Side-chain changes in a minibinder against a Streptomyces integrase

The target was a Streptomyces integrase, possibly a single domain of it.

Target sequence: MSPGERSERTRNGYAKDWAVWSAFCAETGLPLSAVTSSSLVRFVEWLWTQPGWTDGTRTAPSTIDRRLAGTVVTARTEHGVTVERNVARDARRRLRQLVEQMEDSAETRGRGPWPW

Starting binder sequence: NREIEEILDDFIFFSIFILQLILRVLRRNGGGSGDARRRIRNYLRSFKDYRQFVLKRITEILARERRQ

Folding the sequences together gives this model.
Amino acid sequence: MSPGERSERTRNGYAKDWAVWSAFCAETGLPLSAVTSSSLVRFVEWLWTQPGWTDGTRTAPSTIDRRLAGTVVTARTEHGVTVERNVARDARRRLRQLVEQMEDSAETRGRGPWPW
Amino acid sequence: NREIEEILDDFIFFSIFILQLILRVLRRNGGGSGDARRRIRNYLRSFKDYRQFVLKRITEILARERRQ
């Protein structure tokens, strides 16, 4: 497999992640370049509340993690935004907190963390 | 054409996602406020930009397949 083919498929995924980030910016009034620790925490919380593809489902944590990665990489590589090292650390911590809170509730009911 | 199918699935997902955001704004505000109209306009701009990316990618893939 050539590097160009791998890059194209990766670029497709990042474009989807960036599109979701742009919708968040549209909702909150943030500029697209506002890829900061605090904005990414807000992005995680926003994504956590968004419906998934199927009614009654939520966006999976692994999908949220991918959205974070795609947003940071796209900002740096396609838009020349200076993004600090470890900018997503607090956002990932927040995501872990949300997952742990949901796992605690699911443990009480005897279900796994994701009811899908 | 597996790549095209994946791109179209992603496009359908994002289209529904944007629609849900617009409907939520309309339910909350009735659609008459300047803030509601601004938000909807910005959502539609995000959709337009992604649609343009999707069309470009599909065109590139089809052109590549025709040459083969």
């Amino acid at each position: 497999m050539s590097p160009g083919e791998r890059s194209e498929r990766t670029r497709n995924g990042y474009a989807k992640d960036w599109a979701v980030w742009s919708a968040f910016c549209a909702e909150t009034g943030l500029p697209l370049s506002a890829v900061t620790s605090s904005s990414l925490v807000r992005f995680v919380e926003w994504l956590w509340t968004q419906p998934g593809w199927t009614d009654g489902t939520r966006t999976a944590p692994s999908t949220i993690d991918r959205r974070l990665a795609g947003t940071v990489v796209t900002a740096r590589t396609e838009h020349g935004v200076t993004v600090e090292r470890n900018v997503a650390r607090d956002a990932r911590r927040r995501l872990r907190q949300l997952v742990e809170q949901m796992e605690d509730s699911a443990e009480t009911r005897g279900r796994g963390p994701w009811p899908w | 054409n597996r790549e095209i199918e994946e791109i179209l699935d992603d496009f359908i997902f994002f289209s529904i996602f944007i629609l849900q955001l617009i409907l939520r704004v309309l339910r909350r505000n009735g659609g008459g406020s300047g803030d509601a109209r601004r938000r909807i306009r910005n959502y539609l701009r995000s959709f337009k930009d992604y649609r343009q990316f999707v069309l470009k990618r599909i065109t590139e893939i089809l052109a590549r397949e025709r040459r083969q």

All structures and binding outcomes described here were computed rather than measured.

1. The change N42R replaced an asparagine in the binder's second helix that rested against target A26. In silico, affinity declined sharply relative to the starting design, which remained the reference, meaning the best design so far. No reliable binding pose emerged, leaving the cause unclear.

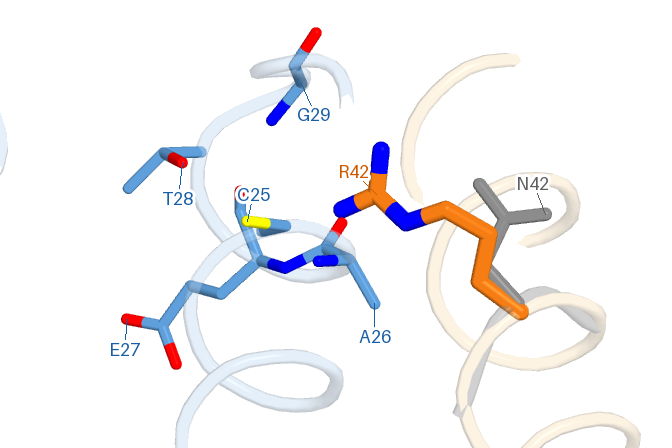
N42R overlaid on the earlier pose near target A26 and E27, with the old side chain gray, the new one orange and target residues blue. Each close-up shows one of several predicted models, with close polar atoms joined by dashes; some don't hold up in repeat predictions, and the text doesn't count them.

2. F14W and L21M altered the binder's first helix, where F14 lay against target A19 and V20, and L21 against target W46. The predicted hold on the target became much looser. The variant could not be placed with confidence, and either change might have disturbed the nonpolar packing.

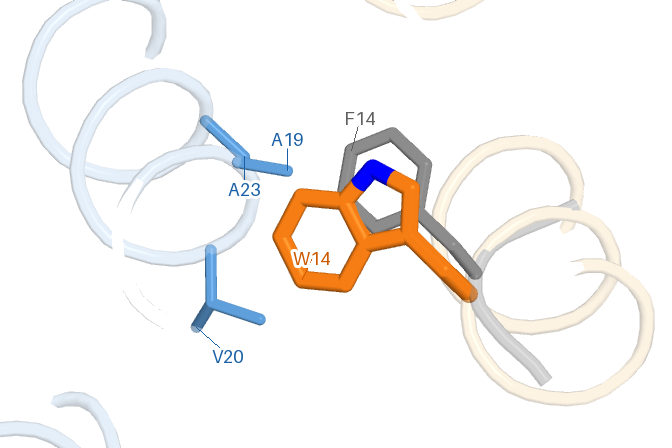
F14W overlaid on the earlier pose near target A19, V20 and A23.

3. R57I and R64N removed second-helix arginines that formed salt bridges with target E8; R57 also hydrogen-bonded to target N12. Predicted affinity came out far behind the reference. The pose was uncertain, but losing positive charge beside E8 was a plausible cause.

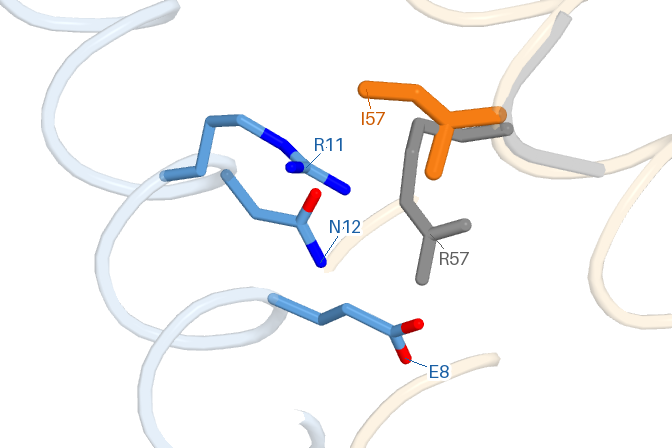
R57I overlaid on the earlier pose near target E8, R11 and N12.

4. F17L replaced a first-helix ring that nestled against target V20, W46 and Q50. Carrying leucine, the binder was predicted to interact far more weakly than the reference. No dependable pose was found; the smaller side chain probably could not cover the same surface.

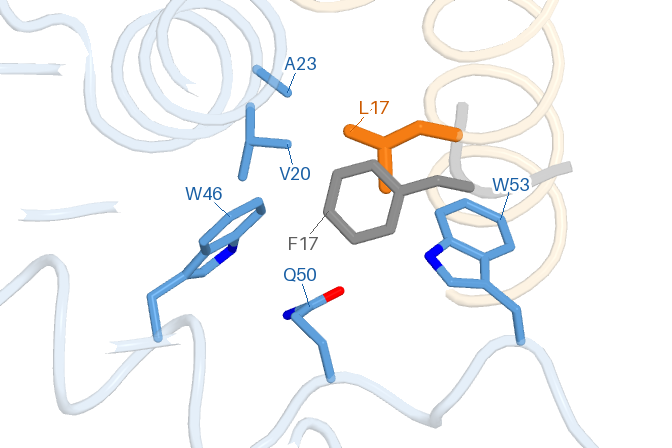
F17L with target V20, A23, W46, Q50 and W53.

5. I18M changed a first-helix residue that grazed target A23, while R64Y replaced a salt-bridge partner of target E8. Computed affinity declined steeply, and the binding geometry was unresolved. Loss of R64 was shared with variant 3, although neither variant isolated it.

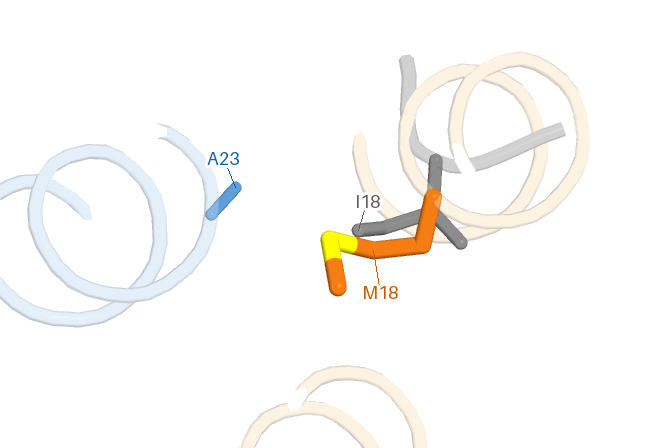
I18M beside target A23.

6. F14L exchanged the ring lying on target A19 and V20 for a branched side chain. In silico, affinity declined relative to the reference. L14 touched target K16 and W53 instead, while binder E3 and I7 lost contact with target N12, and binder I16 with W53. These losses along the first helix may have outweighed the new packing.

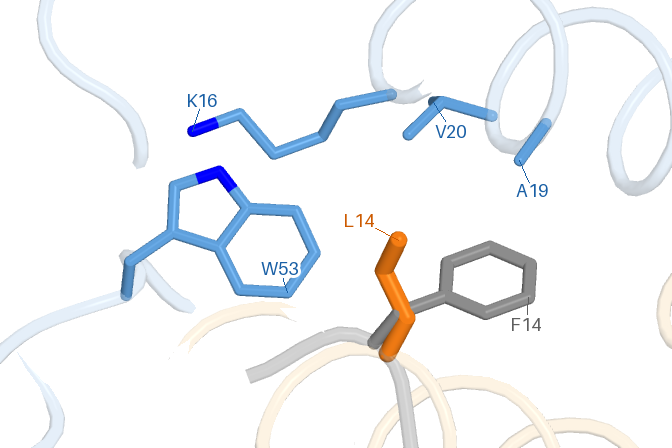
F14L with target K16, A19, V20 and W53.

7. E3K reversed a charge near the binder's N-terminus, where E3 hydrogen-bonded to target N12 but sat close to the similarly charged target E8. The modelled hold became looser. K3 formed a salt bridge with E8 and touched target E5, but the hydrogen bond vanished, and binder I12 and I16 left target W53. Better local charge pairing apparently did not compensate.

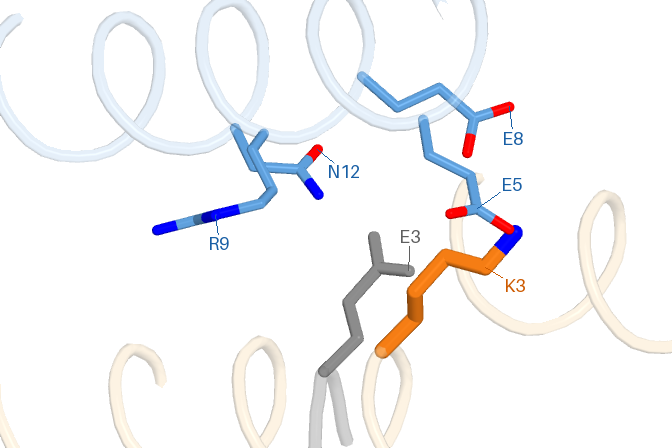
E3K with target E5, E8, R9 and N12.

8. F13E put an acid in place of a first-helix phenylalanine that leaned on target W53. Predicted affinity came out ahead, and this variant became the reference. E13 kept the W53 contact and added a salt bridge to target K16. The gain probably came from matching a nearby positive charge while still packing on the tryptophan.

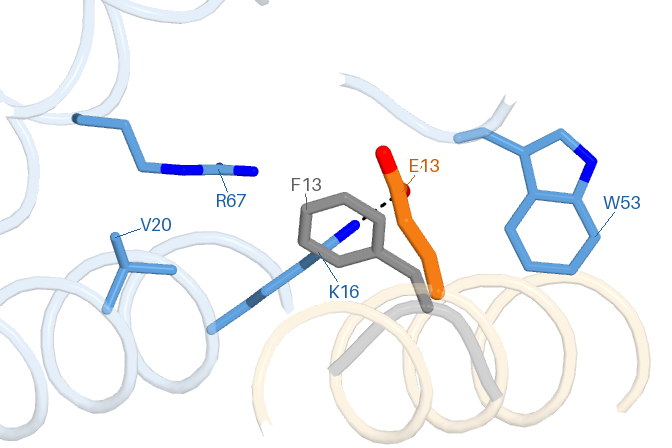
F13E with target K16, V20, W53 and R67.

9. R57K replaced the arginine that paired with target E8 and hydrogen-bonded to target N12. The predicted interaction was much weaker than that of the reference. K57 kept the salt bridge and packing but not the hydrogen bond, and binder E3 and I7 also lost N12. Charge alone seemed insufficient: arginine's broad guanidinium group can engage neighboring partners at once more readily than lysine's amine.

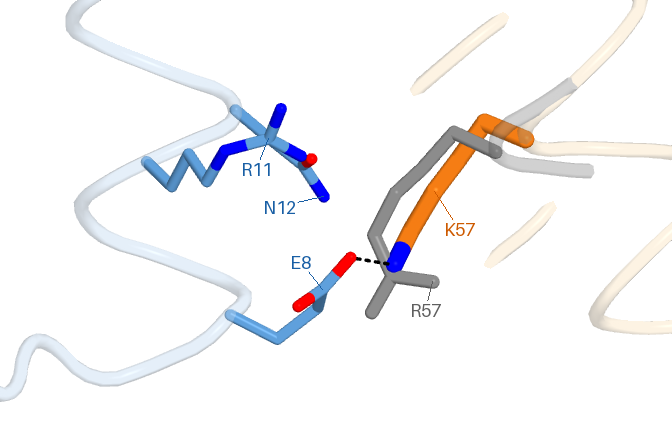
R57K with target E8, R11 and N12.

10. E3R and F14Y changed the glutamate bonded to target N12 and the ring on target A19 and V20. Computed affinity declined greatly. Yet R3 paired with target E8, Y14 kept its packing and hydrogen-bonded to the A19 backbone, and binder R24 gained a salt bridge with target E27. Losing the N12 bond, as in variant 7, may have contributed, but the contacts did not explain so large a drop.

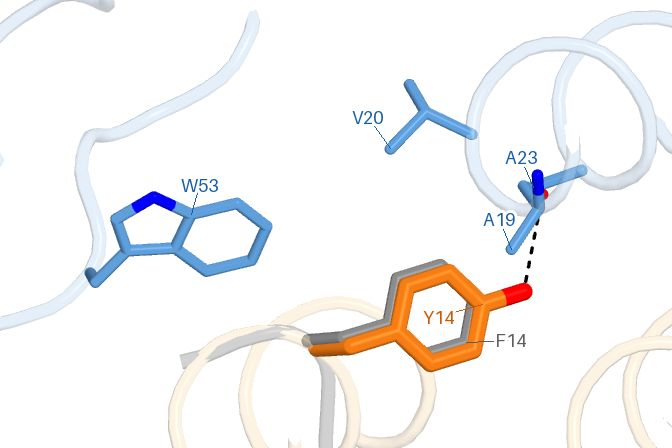
F14Y with target A19, V20, A23 and W53.

11. E6Q and I12V altered first-helix residues that brushed target R9 and lay against target W53, respectively. In silico, affinity was on par with the reference, which was retained. Neither new residue made a lasting target contact, suggesting that the original contacts contributed little.

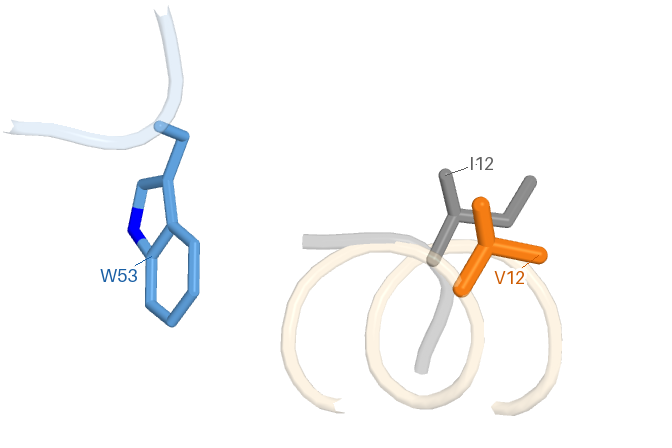
I12V beside target W53.

12. I7M replaced a first-helix isoleucine resting on target N12. The predicted hold was neither tighter nor looser, and the reference stood. Methionine made the same contact, so the branched shape appeared unnecessary.

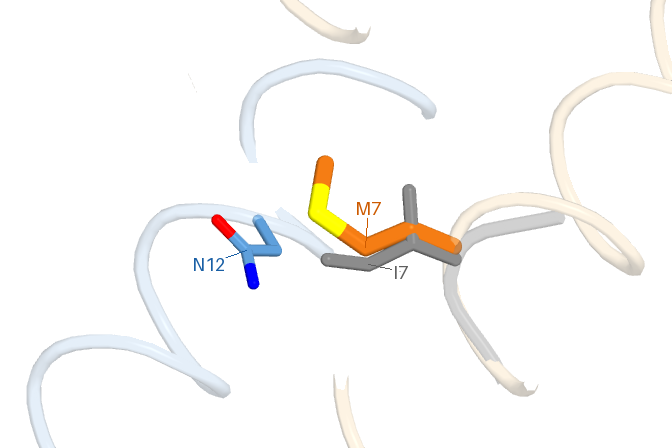
I7M beside target N12.

13. R24L removed a first-helix arginine that hydrogen-bonded to target Q50. Predicted affinity came out far behind the reference. The binder adopted a different pose, with L24 against target E103. Leucine's side chain cannot form hydrogen bonds, so the Q50 bond may have helped fix the original orientation.

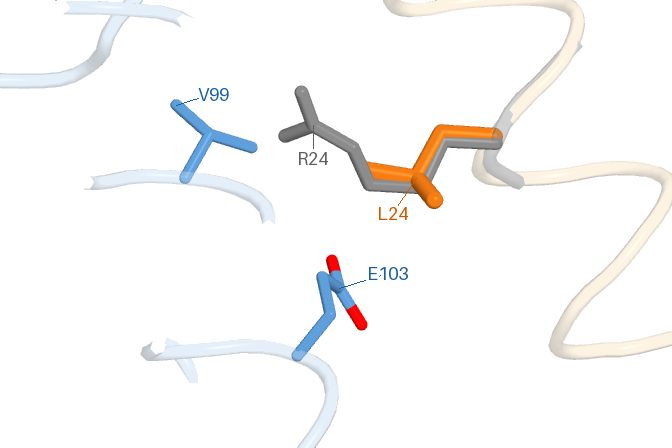
R24L near target V99 and E103, with the old binder overlaid on the new pose.

14. N42R, now made alongside E13, again replaced the asparagine on target A26. The predicted interaction was stronger than that of the reference, and this variant took its place. R42 kept the packing and hydrogen-bonded to the A26 backbone, although binder R39 lost a salt bridge with target E27. Only F13E distinguished this design from variant 1, so E13 may have steadied a pose in which the new bond could form.

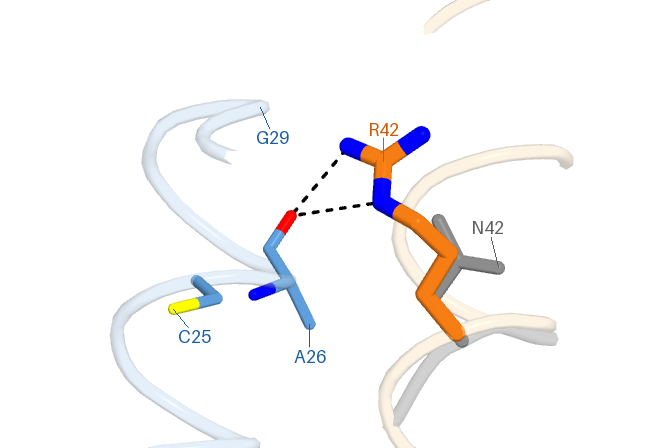
N42R with target C25, A26 and G29.

15. F14W and R64M replaced the ring on target A19 and V20 and the arginine paired with target E8. Computed affinity declined sharply, with no trustworthy pose. Crowding by tryptophan or loss of the salt bridge could have been responsible; the two could not be separated.

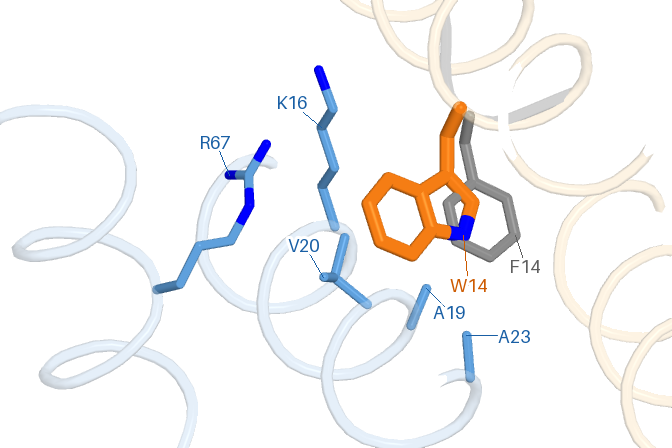
F14W overlaid on the earlier pose near target K16, A19, V20, A23 and R67.

16. I7L changed the isoleucine against target N12. In silico, affinity was level with the reference, which was kept. Leucine preserved the contact, as methionine had, suggesting that similarly sized nonpolar residues were interchangeable here.

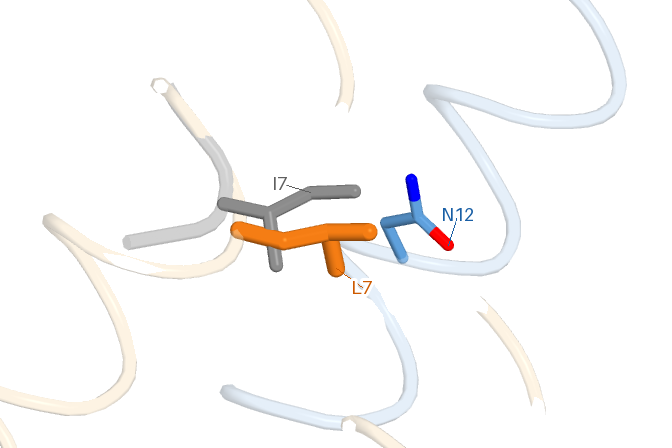
I7L beside target N12.

17. F14I replaced the ring on target A19 and V20, while S46V replaced a second-helix serine that touched and hydrogen-bonded to target S22. The modelled hold became tighter, making this variant the reference. Binder I14 and E13 now packed against target K16, and V46 against A19 and S22. Valine may have covered the part of A19 that the ring vacated, which would fit the decline with F14L alone, but neither change could be credited individually.

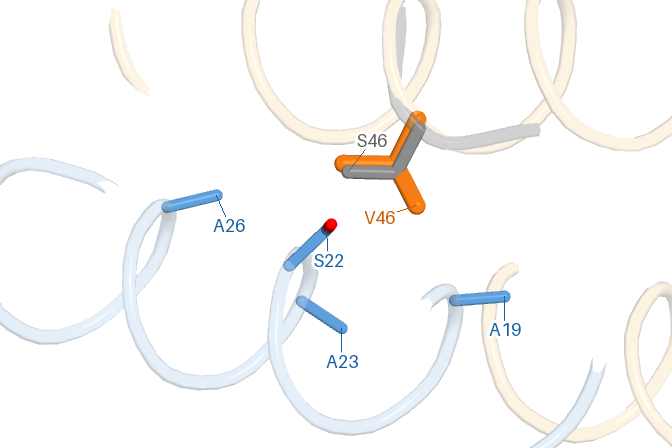
S46V with target A19, S22, A23 and A26.

18. E13R and L21N changed the glutamate, which by now bridged to target K16 and R67, and the leucine on target W46. Predicted affinity came out far behind the reference, and no convincing pose was obtained. Arginine would face like charges and asparagine would weaken a nonpolar contact, so either could have been at fault.

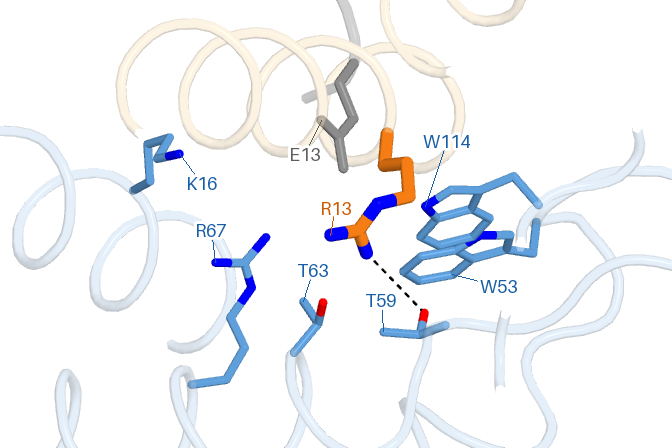
E13R with target K16, W53, R67 and their neighbors.

19. E13D shortened the acid that touched target K16 and W53 and paired with K16 and R67. The predicted interaction roughly matched that of the reference, so E13 stayed. D13 retained the K16 salt bridge and W53 contact but lost R67, while binder I14 gained contact with target A19. Negative charge seemed to matter more than length.

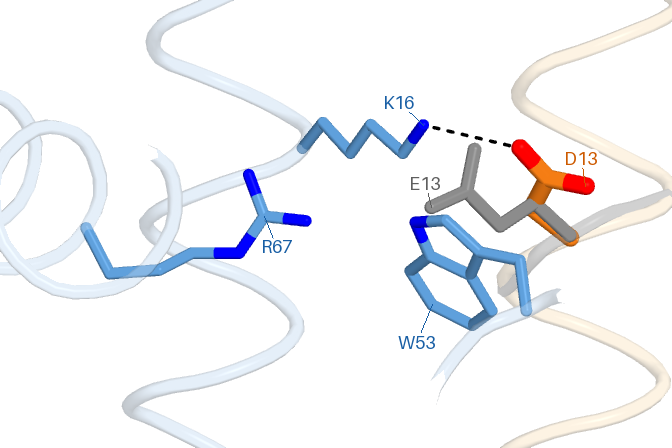
E13D with target K16, W53 and R67.

The best design was variant 17, carrying F13E, F14I, N42R and S46V. Its interface was modelled with confidence, and its predicted binding was far better than that of the starting design.

Final binder sequence: NREIEEILDDFIEISIFILQLILRVLRRNGGGSGDARRRIRRYLRVFKDYRQFVLKRITEILARERRQ

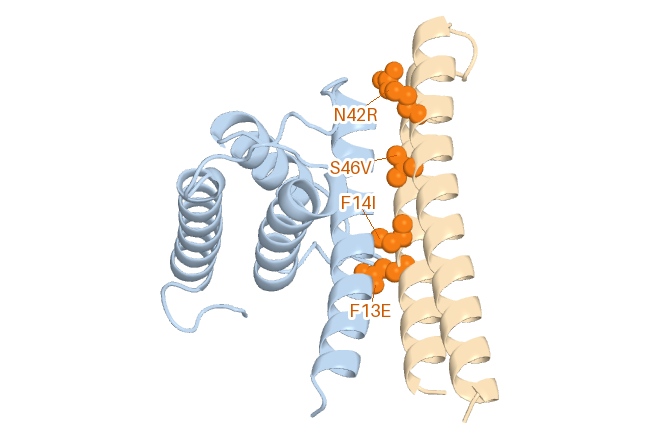
The final complex, with the target pale blue, the binder pale orange and side chains differing from the start shown as orange spheres.

On the binder's first helix, the predictions favored an acid at position 13 beside target K16 and W53, phenylalanine at 17 against target V20 and W46, and arginine at 24 to bond with target Q50. Binder D10 also paired with K16, and L21 covered W46, though neither was tested alone. Position 7 accepted several nonpolar side chains, and positions 6 and 12 tolerated conservative changes.

On the second helix, they favored arginine at 57 to engage target E8 and N12, probably arginine at 64 for E8, and arginine at 42 for the target A26 backbone once E13 was present. Valine at 46 was favored in combination with isoleucine at 14. The binder's aromatic Y43, Y50 and F53 lined the target surface from N12 to E27 but were never varied.

The predictions argued against shrinking F17, making position 24 nonpolar or substituting lysine for R57. Less certainly, they disfavored larger rings at 14 and positive charge at 13. They also disfavored a basic residue at 3: every variant that gave up the hydrogen bond from binder E3 to target N12 was predicted to bind more weakly, even when it gained a salt bridge.